# Side-chain changes in a minibinder against a cold shock protein

The target is a CspA-family cold shock protein from Actinomycetes.

Target sequence: MSAQQGIVREWHEELGWGVIDAPTVPGGCWAHFSALEMPGYRVLSAGQRVTFVAEAGEQDGFAYRAVSVRPN

Starting binder sequence: SKEEIERLKNSMIKAFEFANPELGKIAKELLERFGVESMEDLKKAVRAAMKADDVYVKTGSVEKFREVVERELGLQ

Backbone model:
């Protein structure tokens, strides 16, 4: 899938994972800090707009997981 | 709980496997040697993995990723 826009639902900073919402990923897209393409400390915040690539795949009860995530 | 800690540990390993199978193997090996038994252990493991991933991104070196995880977790 190509890159798309999403909004961070939640981010668990000390555990390094969170969820991104977009119409194309019903139920949300699970995202890990290792998928974040950004300089410096890899953290997102709830409400943050991101550009991301999702892949279908079970992760922690989510049907989608992020291949890459980039802050806008 | 112990079940939640184990699940979260395995989730991190799976995330690294998804990014690069060699990193996943290293994360699995080293986290098993470290022994993640508490939430505090898990948080330490996440911090170590974050530092190691930064080095991997900058260098492309799987071996340097391993070395950073080992150093941060006291597995030398």
């Amino acid at each position: 899938m190509s890159a798309q826009q999403g909004i961070v639902r939640e981010w668990h900073e000390e555990l390094g994972w969170g969820v991104i919402d977009a119409p194309t990923v019903p139920g949300g897209c699970w995202a890990h800090f290792s998928a974040l393409e950004m300089p410096g400390y890899r953290v997102l915040s709830a409400g943050q707009r991101v550009t991301f690539v999702a892949e279908a795949g079970e992760q922690d009860g989510f049907a989608y997981r992020a291949v890459s995530v980039r802050p806008n | 709980s112990k079940e939640e800690i184990e699940r979260l540990k395995n989730s991190m390993i799976k995330a690294f496997e998804f990014a690069n199978p060699e990193l996943g193997k290293i994360a699995k090996e080293l986290l098993e040697r470290f022994g993640v038994e508490s939430m505090e252990d898990l948080k330490k493991a996440v911090r170590a993995a974050m530092k190691a991933d930064d080095v991997y991104v900058k260098t492309g070196s799987v071996e340097k990723f391993r070395e950073v995880v080992e150093r941060e977790l006291g597995l030398q």

All structures and effects on binding described here are predicted by computation, and none has been measured.

## Candidate 1: D54E

With D54E, the binder is predicted to perform like the starting design. D54, on binder helix 3, forms a salt bridge with target R42, whereas the longer glutamate keeps the charge but finds no stable partner. The bridge therefore appears to contribute little. The starting design remains the incumbent, the best design so far and the basis for the next candidate.

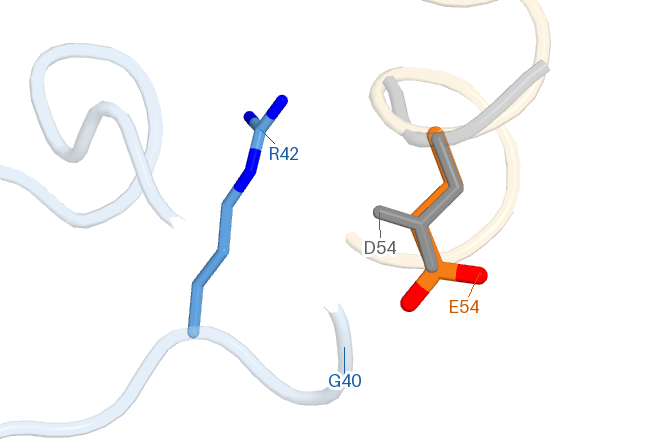
D54E beside target G40 and R42, with the old side chain in gray, the new one in orange and target residues in blue. These views use one predicted model apiece and draw its polar contacts as dashes; the description keeps to bonds found in a majority of the models.

## Candidate 2: S11G/M50K

Applied to the incumbent, S11G/M50K is predicted to disfavor binding strongly. On binder helix 1, glycine gives up the hydrogen bond from S11 to target D60, and neighboring K14 and A15 lose contacts with target E58 and W30, respectively. On helix 3, M50 lies against target F33 and Y41; lysine keeps the F33 contact, hydrogen-bonds to Y41 and the backbone of target E13, and pairs with the E13 carboxylate.

Glycine may loosen helix 1 enough to outweigh these gains, but the changes are not tested separately. Neither is kept.

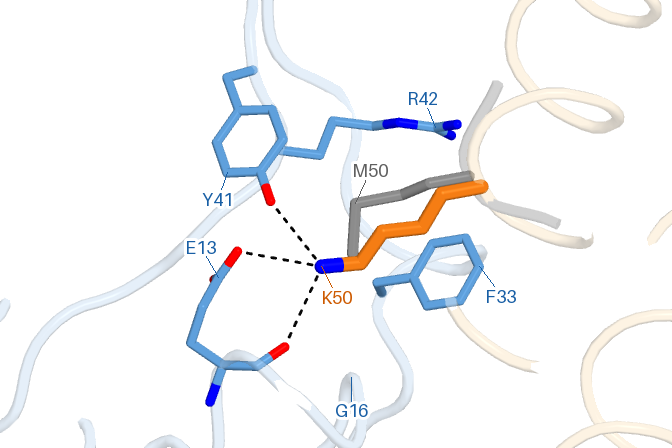
M50K among target E13, F33, Y41 and R42.

## Candidate 3: K43G

With K43G, the modelled association deteriorates sharply. Binder K43 rests against target E14 and forms a salt bridge with it, while glycine scarcely reaches that residue. Lost contact and a more flexible helix 3 are both plausible causes. K43 stays.

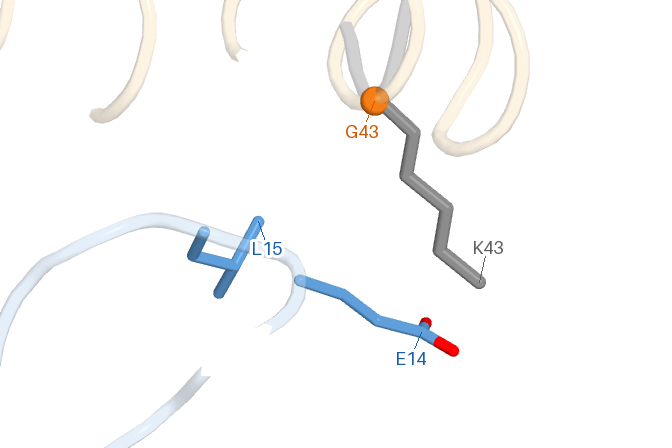
K43G beside target E14 and L15.

## Candidate 4: M12F

For M12F, the predicted direction of binding is downward. Binder M12 only grazes target H32, and phenylalanine makes no lasting contact, although binder S11 gains a hydrogen bond to target Q59. These small shifts do not readily explain the decline. The incumbent stands.

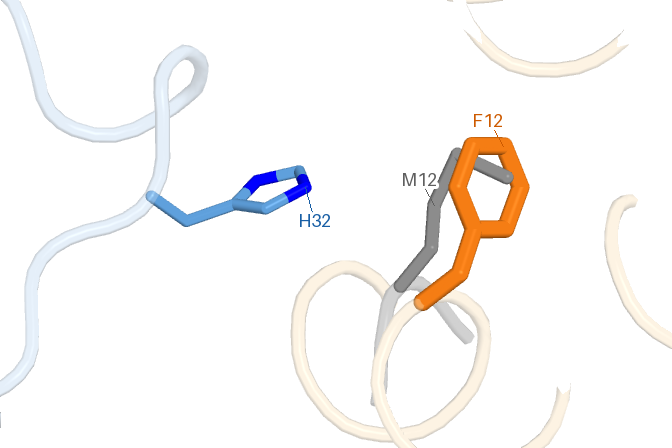
M12F near target H32.

## Candidate 5: S11R/K43H

For S11R/K43H, binding is expected to fall steeply. The changes replace the binder's partners for target D60 and E14, and the candidate cannot be placed reliably on the target, so its new contacts are unknown. Arginine may be too bulky for the serine's site, and the shorter, mostly neutral histidine may pair poorly with E14. Both are discarded.

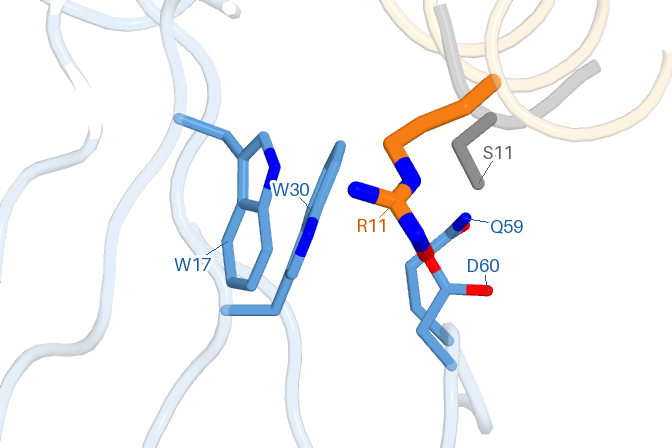
S11R with target W17, W30, Q59 and D60.

## Candidate 6: V46I

The complex bearing V46I is predicted to be looser than the incumbent's. Isoleucine meets target L15 just as valine does, but binder L42 loses contact with that leucine while binder L8 gains it. The bridge from binder D54 to target R42 also disappears. The added carbon may disturb a close fit around L15, and valine is retained.

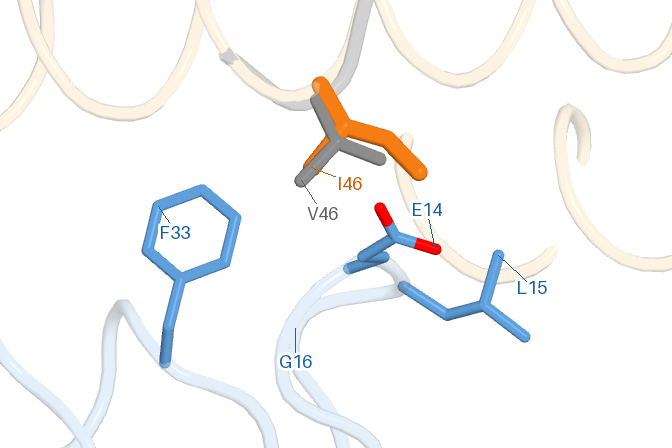
V46I with target E14, L15, G16 and F33.

## Candidate 7: M12L

The M12L binder is predicted to underperform the incumbent. Methionine brushes target H32, and leucine brushes H32 and F33, so the contacts offer no clear reason. Since phenylalanine also fares worse, the flexible methionine may suit the binder's own packing. M12 stays.

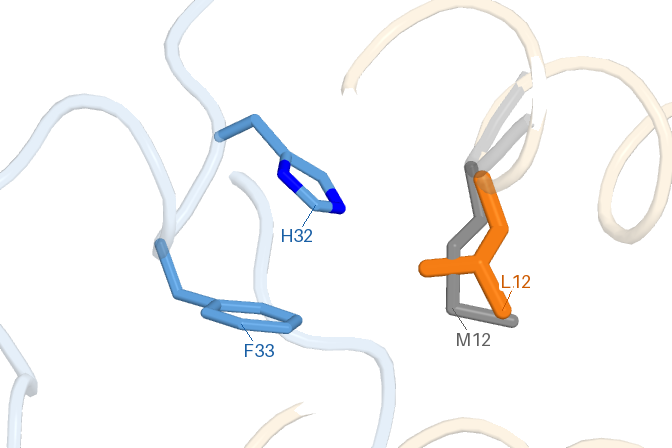
M12L near target H32 and F33.

## Candidate 8: L42V/V46L

Introduced into the incumbent, L42V/V46L heavily disfavors predicted binding. Both original binder residues sit against target L15, and exchanging them leaves no dependable model of the complex. Composition is unchanged, which suggests that the placement of hydrophobic bulk matters, though neither change can be blamed alone. The pair is dropped.

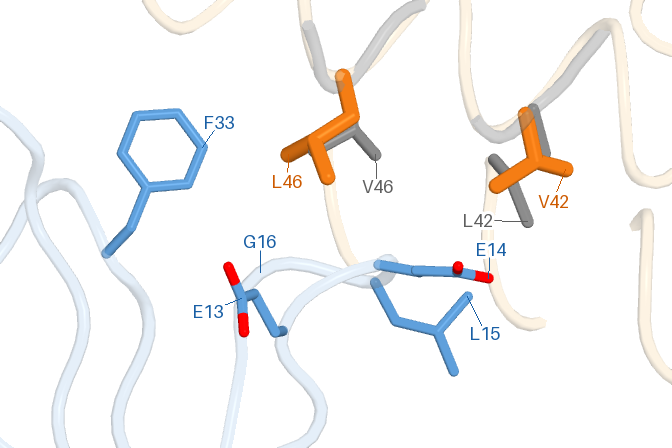
L42V/V46L with target E14, L15, G16 and F33.

## Candidate 9: M50L

With M50L, the computed association seems to weaken. Leucine preserves methionine's contacts with target F33 and Y41, while binder D54 loses its bridge to target R42. D54E loses that bridge without apparent cost, so a poorer fit of the branched side chain against the rings is a more plausible, if unproven, cause. The incumbent is unchanged.

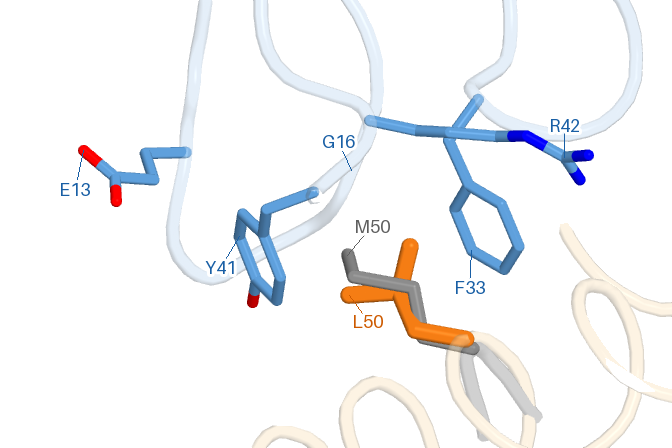
M50L among target E13, F33, Y41 and R42.

## Candidate 10: L8Q/F18N

L8Q/F18N moves predicted binding upward. Binder L8 only skims target L15 and W17, whereas glutamine settles against L15 and hydrogen-bonds to W17. Binder F18 spans target E55, R65 and V67, and asparagine keeps only the R65 contact. Elsewhere, binder S11 gains a backbone hydrogen bond with target Q59, binder K14 no longer sits near the like charge of target R65, and binder R7 loses its bridge to target D60.

An amide can accept a hydrogen bond from tryptophan's ring NH, and it may also suit a partly charged surface better than a phenyl ring does. Either change could thus be responsible. Both enter the new incumbent.

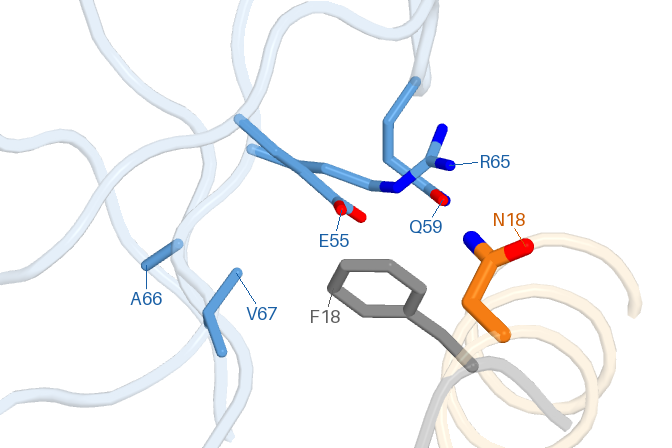
F18N with target E55, Q59, R65 and V67.

## Candidate 11: D53W

For D53W, binding is expected to rise. In the incumbent, D53 touches target F33 and S34 and forms a salt bridge with target R42. Tryptophan gives up the charge pair and lies against all of these residues. Its broad ring probably buries more surface, and arginine is a common packing partner for aromatic groups. W53 is carried forward.

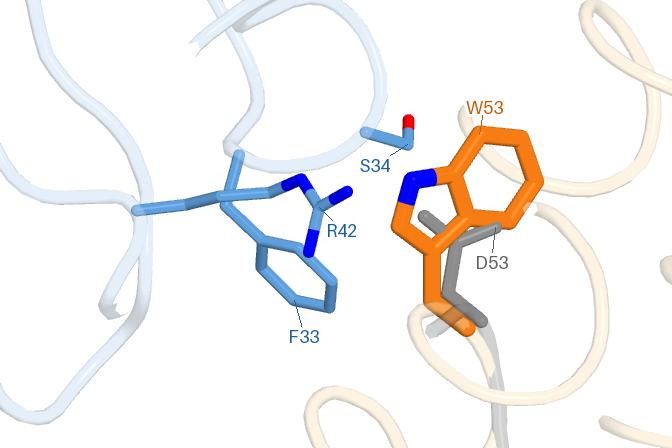
D53W beside target F33, S34 and R42.

## Candidate 12: K43Y/M50I

The complex bearing K43Y/M50I is predicted to be far looser than the incumbent's, and no trustworthy binding geometry emerges. Tyrosine cannot reproduce the salt bridge from binder K43 to target E14, and isoleucine brings a branched side chain to the site facing target F33 and Y41. Both possible costs echo earlier candidates, but their shares are unknown. Neither change is kept.

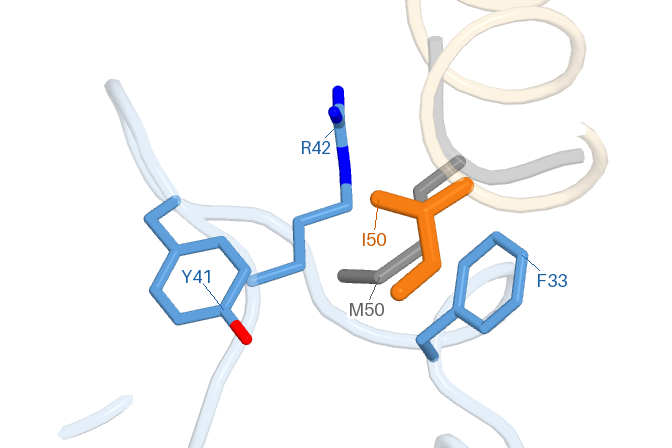
M50I, overlaid on the earlier design's pose, with target F33, Y41 and R42.

## Candidate 13: M50R

The M50R binder is predicted to outperform the incumbent. Arginine retains methionine's packing against target F33 and Y41 and adds hydrogen bonds to Y41 and to the backbone of target E13 and R42. Binder Q8 also gains packing against target W17, while binder S11 loses its hydrogen bond to target D60.

The unbranched stem probably stands in for methionine while the guanidinium group reaches polar partners. Lysine makes related contacts in candidate 2, where S11G may have masked any benefit. R50 joins the incumbent.

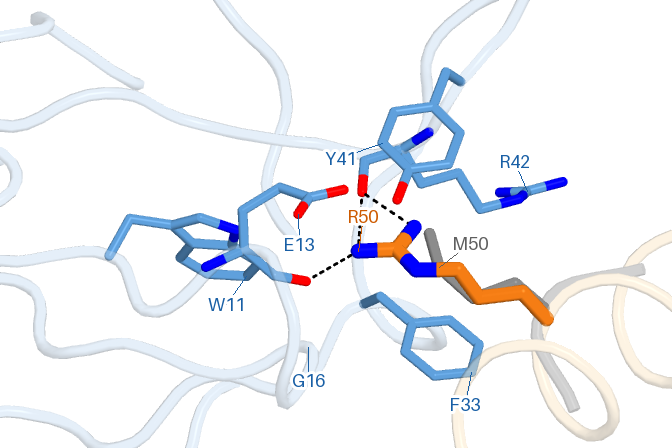
M50R among target E13, F33, Y41 and R42.

## Candidate 14: Q8A/R50Y

Applied to the incumbent, Q8A/R50Y is predicted to disfavor binding severely. Alanine loses glutamine's hold on target W17. Tyrosine lies against target G16, F33, Y41 and R42 and keeps the hydrogen bond to the R42 backbone, but not those to E13 and Y41.

Binder R7, K14 and N18 also lose contacts, while S11 and A49 gain some. Added packing apparently fails to repay the lost polar interactions, although the cost cannot be assigned to either change. Q8 and R50 stay.

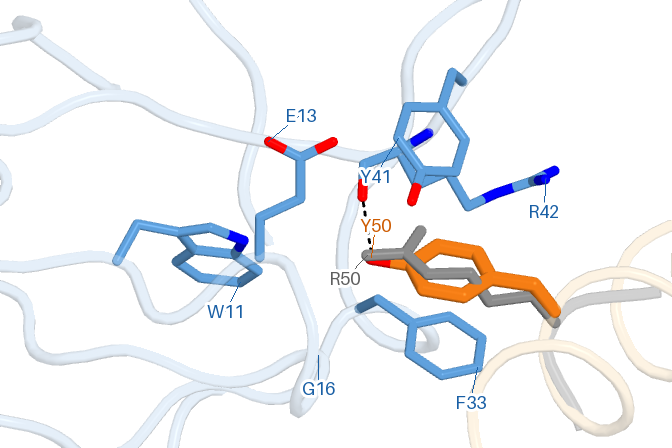
R50Y among target E13, G16, F33, Y41 and R42.

## Candidate 15: F16W

With F16W, the modelled association seems to hold. Binder F16 rests on target H32 and F33, and tryptophan extends this contact to S34. Binder M39 meanwhile replaces L42 against target L15. The site appears to accept a larger ring without rewarding it, and F16 is retained.

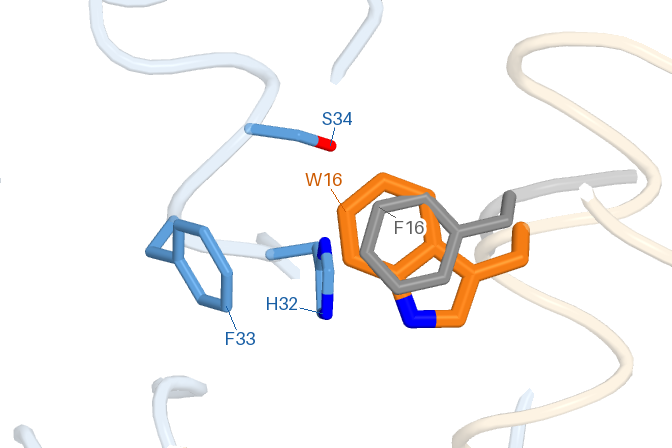
F16W beside target H32, F33 and S34.

## Candidate 16: L42Y

L42Y moves predicted binding in no clear direction. Tyrosine contacts target L15 as leucine does, and binder Q8 loses its packing against target W17. The ring seems to offer a comparable nonpolar surface, and the incumbent stands.

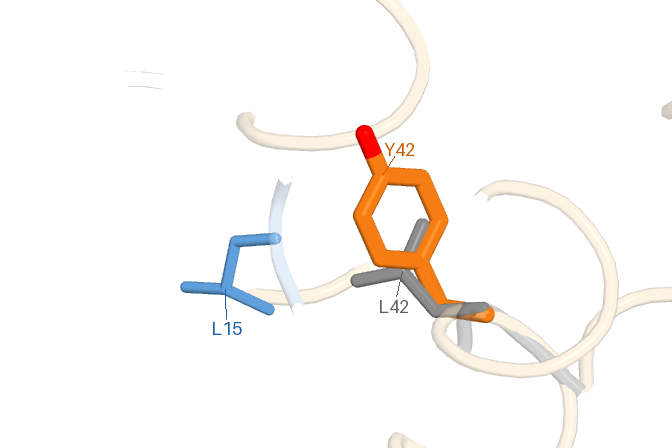
L42Y beside target L15.

## The design bearing L8Q/F18N/M50R/D53W

The best design overall is candidate 13, which carries L8Q/F18N/M50R/D53W. It is predicted to bind far better than the starting design, and its interface is modelled with confidence.

Final binder sequence: SKEEIERQKNSMIKAFENANPELGKIAKELLERFGVESMEDLKKAVRAARKAWDVYVKTGSVEKFREVVERELGLQ

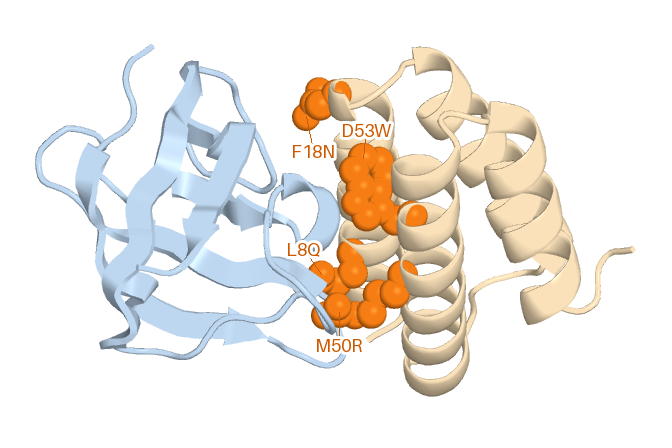
The final complex, with the target in pale blue, the binder in pale orange and the side chains of L8Q/F18N/M50R/D53W as orange spheres.

## What the target wants from a binder

On binder helix 3, the predictions favor arginine at position 50, combining packing against target F33 and Y41 with hydrogen bonds, and tryptophan at 53, covering target F33, S34 and R42. They favor lysine at 43 opposite target E14. Around target L15, binder position 46 does best with valine, while 42 accepts leucine or tyrosine. The salt bridge from binder D54 appears dispensable.

On helix 1, the predictions favor glutamine at 8 together with asparagine at 18, the former meeting target W17 and the latter target Q59 and R65. Either phenylalanine or tryptophan serves at 16, beside binder A15 on the target's W30, H32 and F33 patch. Binder R7, S11 and K14 supply polar partners for the target loop from E58 to D60.

The predictions argue against glycine at binder position 43, isoleucine at 46, leucine at 50, and leucine or phenylalanine in place of M12. Replacing S11, exchanging L42 with V46, and combining Q8A with R50Y or K43Y with M50I also look costly, though that evidence comes only from paired changes.